Q: What is the target?

A: It is the arginine repressor of an Acidobacteriota bacterium, or possibly one domain of it.

Q: Here is the target sequence: MVPVRKNGRHGKILDLVARRPVSSQLELAALLRAQGVEVTQSTLSRDIHTLGLVKVRGLYRSAPSAAASAAAAPPDAMRRNLRQLVVRSGVSGNIVMVKTAPGNAHALGVVLDSAEWPEVMGTVAGDDTVFVLLRRASQGKKLLRRIEELLL

And here is the starting minibinder, 94 residues long: SPIIFNIIDNAMYDELPGVTTLADFDAAYRRVVVRLRRQGVRITPEEAIDAGAEFYDGFRRALEGIPELPSEAERRRERAIIRGVVAAAEREYQ

Where do they meet?

A: The site includes target S23 to L31, with hydrophobic L26 beside polar S24 and Q25, along with Q41, K55, Y60, Q84, L85 and N104. The binder faces it mainly with helices 1 and 3. All structures and binding outcomes here come from computation, not measurement.

Q: Binder Y13, in helix 1, rests against target Q25, Q41 and L44 and hydrogen-bonds to the backbone of T40 and Q41. Does Y13→V damage binding?

A: It doesn't; predicted binding improves. Valine keeps the packing on target Q25 and Q41 and gives up the rest, suggesting that a compact side chain fits well enough to outweigh the lost bonds. This candidate becomes the parent sequence.

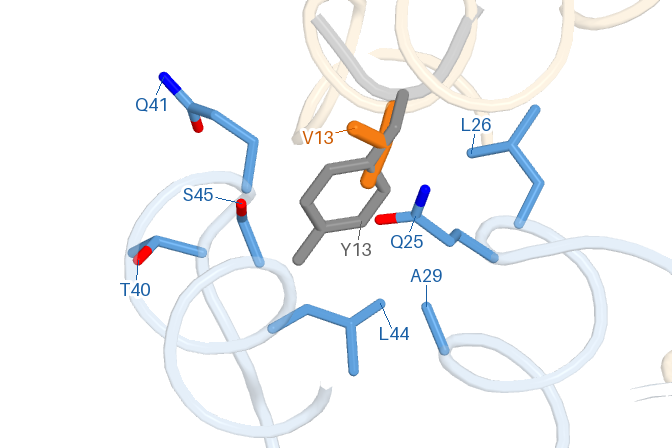
Binder Y13→V near target Q25, Q41 and L44, with the old side chain gray, the new one orange and target residues blue. Dashes in these pictures mark polar contacts in a single prediction; some don't hold up in repeat predictions, and the text doesn't count them.

Q: Binder G58, in helix 3, only grazes target E27. Relative to the parent sequence, would G58→Y raise or lower binding?

A: Lower it sharply, the predictions say. Tyrosine lies against target E27 and A30, but the binder shifts: its D9 loses target K55 and Y60, and its V19 leaves target L26. The ring probably needs more room than there is. G58 stays.

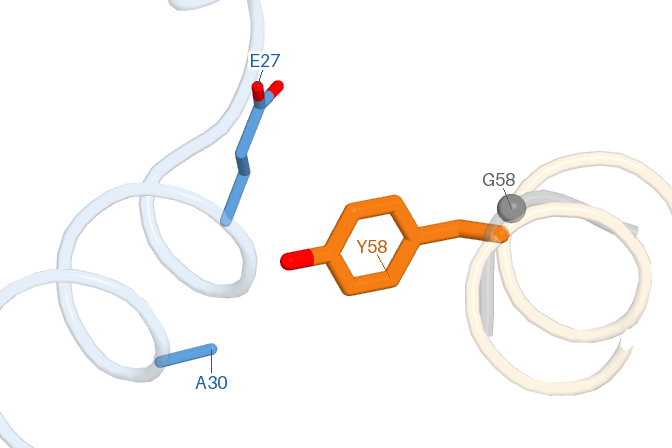
Binder G58→Y near target E27 and A30, with the old binder overlaid on the new pose.

Q: Binder D9, in helix 1, sits against target S24 and Q25, forms a salt bridge with K55, and hydrogen-bonds to Y60 and the Q25 backbone. Is D9→S expected to increase affinity?

A: No; a large decrease is expected, so D9 is kept. The candidate cannot be placed reliably on the target. Serine is shorter and uncharged, and probably cannot sustain the carboxylate's polar network.

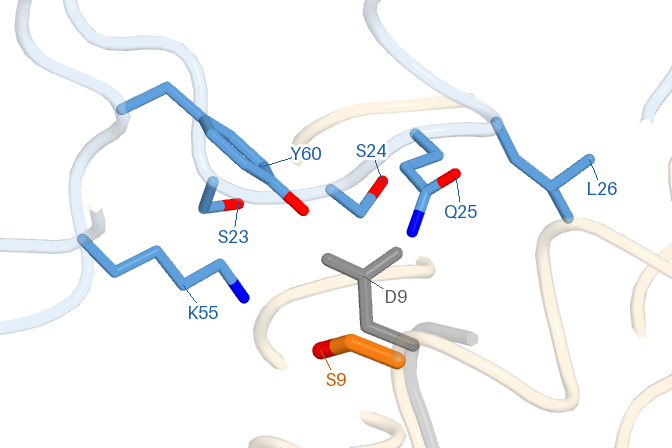
Binder D9→S, overlaid on the earlier pose, near target S24, Q25, K55 and Y60.

Q: Binder I3, early in helix 1, contacts target N81 and L85. How does I3→Y look for binding?

A: Unremarkable, with predicted binding about the same. Tyrosine settles against target P102 instead, perhaps trading one contact patch for a comparable one. The parent sequence keeps I3.

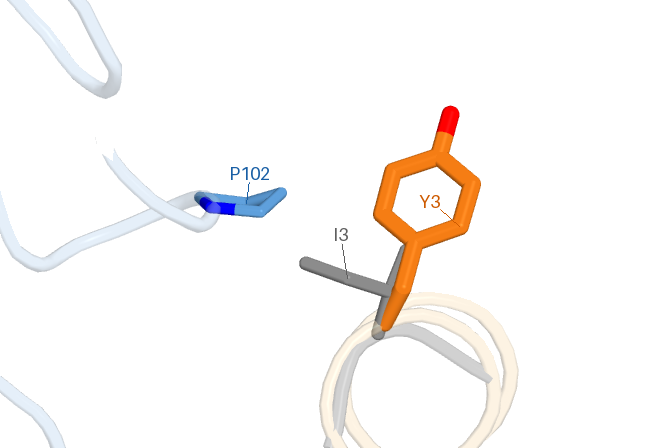
Binder I3→Y near target P102, with the old binder overlaid on the new pose.

Q: Binder A62, in helix 3, nestles against target A30 and L31. Assess whether A62→G damages binding.

A: It does; predicted binding suffers badly, and no dependable arrangement emerges. Glycine removes the methyl group from that hydrophobic contact and tends to loosen helices, and either effect could be responsible. A62 stays.

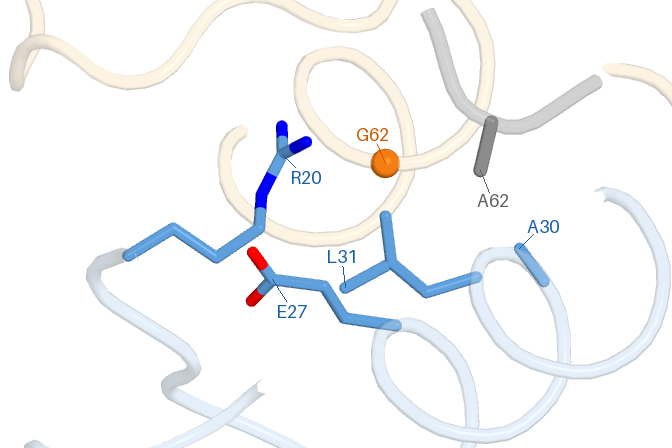
Binder A62→G near target R20, E27, A30 and L31.

Q: Binder N10, in helix 1, hydrogen-bonds to target Q25 and N104. Would N10→E be expected to raise or lower binding?

A: Lower it, most likely. Glutamate forms a salt bridge with target K99, but the binder moves and its V19 loses target L26. A neutral amide, able both to donate and to accept hydrogen bonds, seems better matched to the target's amides. N10 is retained.

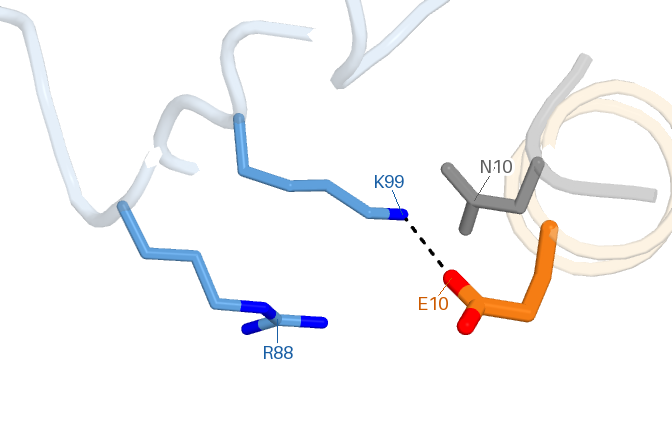
Binder N10→E near target R88 and K99, with the old binder overlaid on the new pose.

Q: Back to binder G58 and its faint contact with target E27. Is G58→D expected to increase affinity?

A: No; a steep drop is expected, and the binder's placement becomes uncertain. Aspartate may repel target E27, but uncharged tyrosine also fares badly, so lack of space is the likelier shared cause. Glycine remains.

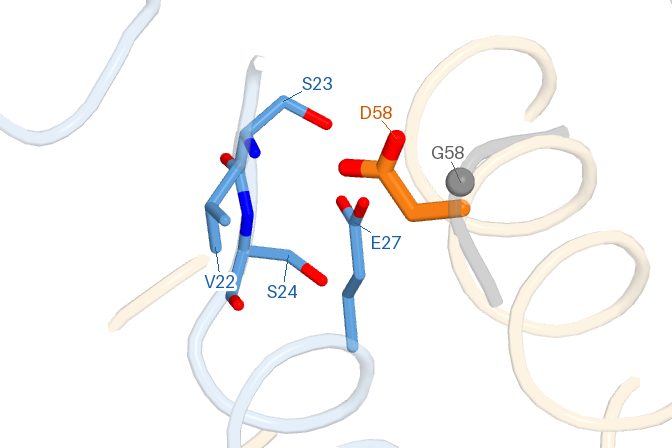
Binder G58→D, overlaid on the earlier pose, near target S23, S24 and E27.

Q: Binder I4, in helix 1, meets target Q84 through packing and a backbone hydrogen bond. Binder R61, in helix 3, lies near the similarly charged target R20. How does I4→T/R61→D look?

A: Poor; predicted binding deteriorates. The binder adopts a different pose, where T4 has no steady contact and D61 lies near target E27, swapping one like-charge pairing for another. Lost packing or repulsion could be to blame, but the two mutations cannot be separated. Neither is kept.

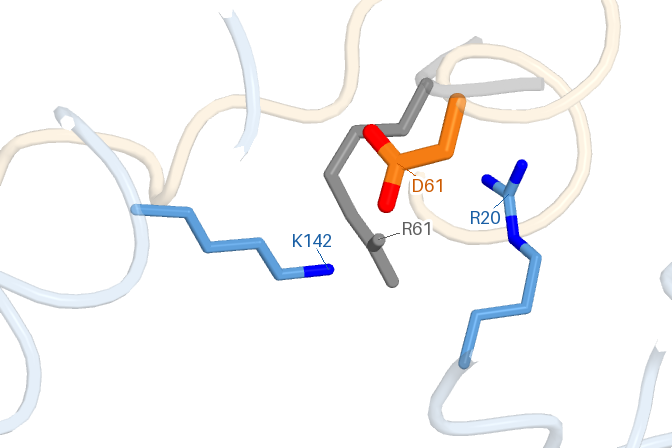
Binder R61→D with target R20 and K142, the old binder overlaid on the new pose.

Q: In the parent sequence, binder D14 in helix 1 just brushes target Q41. Does D14→Q damage binding?

A: It doesn't; modelled binding improves. Glutamine packs against target Q41, plausibly because its extra length closes the gap. The parent sequence now carries Y13→V/D14→Q.

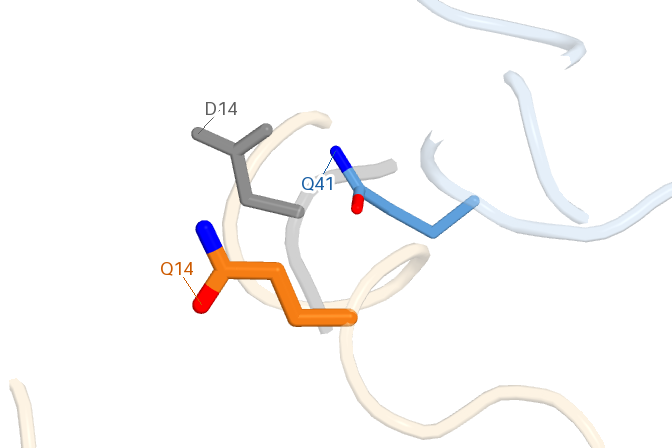
Binder D14→Q beside target Q41.

Q: Binder L16, in helix 1, leans on target L26, and binder F55, in helix 3, on target S23 and S24. Would L16→A/F55→S raise or lower binding?

A: Lower it greatly, by prediction. Binder A16 hardly reaches target L26 and R33, and binder S55 only skims L26. Binder F5 gains target S23 and S24, but binder V19 loses L26, and binder D9 trades target K55 for the L26 backbone. Shrinking both side chains probably strips away too much hydrophobic packing, though each one's share is unknown. Both mutations are dropped.

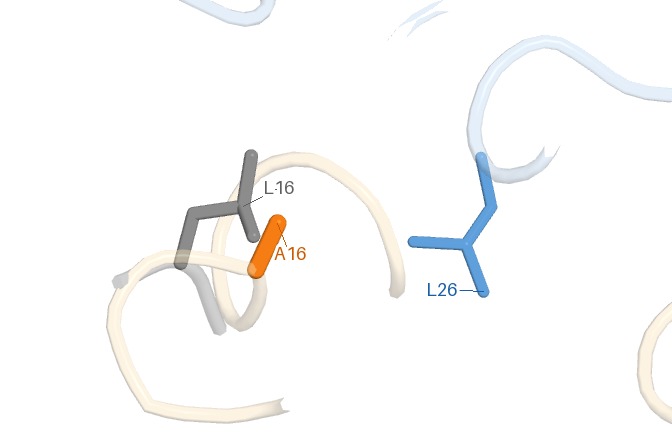
Binder L16→A near target L26, with the old binder overlaid on the new pose.

Q: In helix 1, binder N6 now lightly touches target K55 and N104, while binder N10 hydrogen-bonds to target Q25. Is N6→H/N10→L expected to increase affinity?

A: No; a large decrease is expected. Histidine scarcely meets target Q25, and leucine rests on target Q41. Despite some new contacts elsewhere, binder D9 loses target K55 and Y60, and binder V19 loses target L26. Leucine's side chain cannot hydrogen-bond, which fits a preference for asparagine at position 10, but histidine may contribute too. Both asparagines stay.

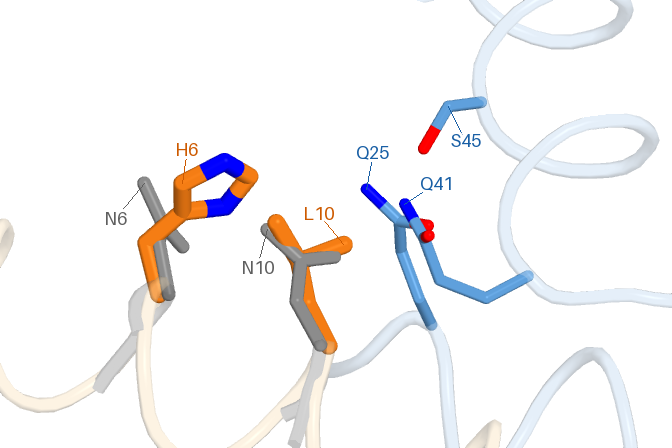
Binder N6→H/N10→L near target Q25, Q41 and S45, with the old binder overlaid on the new pose.

Q: Binder D9 still engages target S24, Q25, K55 and Y60. How does D9→I look?

A: Very poor; predicted binding falls steeply, with no trustworthy pose. Since both small, polar serine and hydrophobic isoleucine fare badly, the carboxylate itself appears to matter. D9 stays.

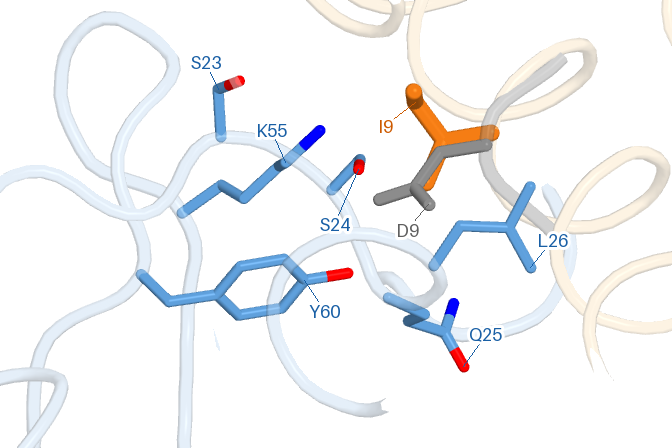
Binder D9→I, overlaid on the earlier pose, near target S24, Q25, K55 and Y60.

Q: Binder F5, in helix 1, makes marginal contact with target K55. Assess whether F5→W damages binding.

A: It doesn't; predicted binding is stable. Tryptophan finds no lasting partner, and binder I3 loses its packing on target Q84 and L85, suggesting that this end of the helix has some leeway. The parent sequence keeps F5.

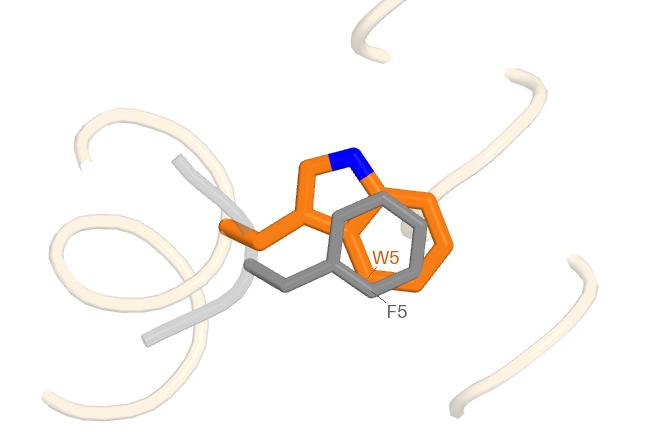
Binder F5→W, with no target residue close enough to be drawn.

Q: Binder V19, in the loop after helix 1, presses on target L26. Would V19→Q raise or lower binding?

A: It is predicted to lower it a great deal. Glutamine leaves target L26 and only grazes R33. Binder F25, in helix 2, also loses L26, and binder D9 loses target K55 and Y60, although helix 1 gains other contacts. A polar side chain probably disrupts the hydrophobic cluster around target L26. The mutation is dropped.

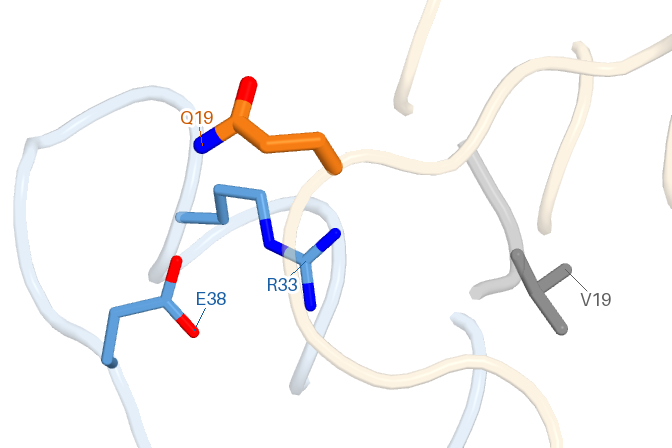
Binder V19→Q near target R33 and E38, with the old binder overlaid on the new pose.

Q: With binder V19 against target L26, and binder F55 against target S23 and S24, is V19→M/F55→L expected to increase affinity?

A: Yes, an increase is expected, and both mutations are carried forward. Both new side chains pack against target L26, and the methionine's backbone hydrogen-bonds to target R33. Binder F5 gains target S24, binder N10 bonds to target Q41, and binder D9 exchanges target K55 and Y60 for the L26 backbone.

Similar changes at D9 occur in several poorer candidates, so fuller enclosure of target L26 is the likelier explanation. Neither mutation can be credited alone.

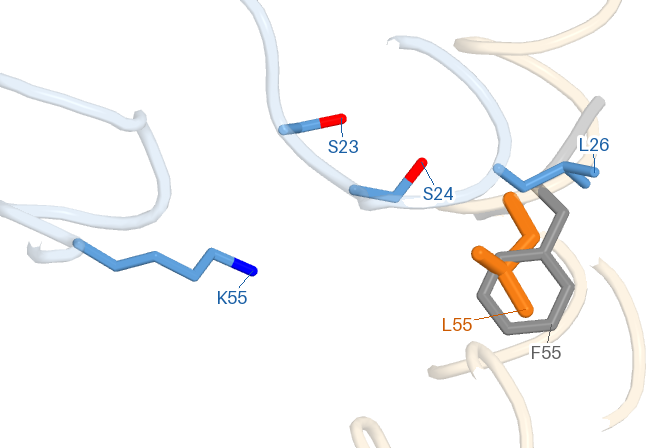
Binder F55→L near target S23, S24, L26 and K55.

Q: Which candidate is best overall?

A: The one carrying Y13→V/D14→Q/V19→M/F55→L, which is predicted to bind far better than the start and has a confidently modelled interface. Its sequence is: SPIIFNIIDNAMVQELPGMTTLADFDAAYRRVVVRLRRQGVRITPEEAIDAGAELYDGFRRALEGIPELPSEAERRRERAIIRGVVAAAEREYQ

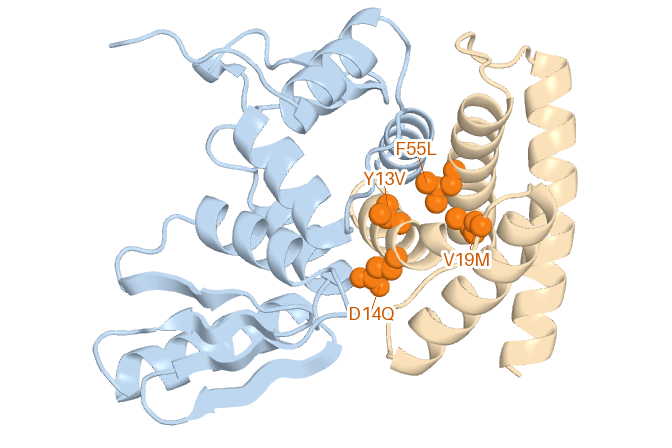
The final complex, with the target pale blue, the binder pale orange and the side chains of Y13→V/D14→Q/V19→M/F55→L as orange spheres.

Q: What does this target want from a binder?

A: The predictions favor a hydrophobic cradle around target L26, built from binder M12, V13, L16, M19, F25 and L55. Beside it, they favor aspartate at binder position 9, bonded to the backbone of target Q25 and L26; its salt bridge to K55 appears dispensable. Neutral amides suit binder positions 10 and 14, with asparagine reaching target Q25, Q41 and N104, and glutamine resting on Q41. On binder helix 3, small residues are preferred: glycine at 58, and alanine at 62 against target A30 and L31.

Binder positions 3 and 5 tolerate the larger aromatics tried, without predicted gain. The predictions argue against replacing binder D9 or N10, adding bulk or negative charge at 58, removing the methyl at 62, making 19 polar, shrinking 16 and 55 together, or combining I4→T/R61→D.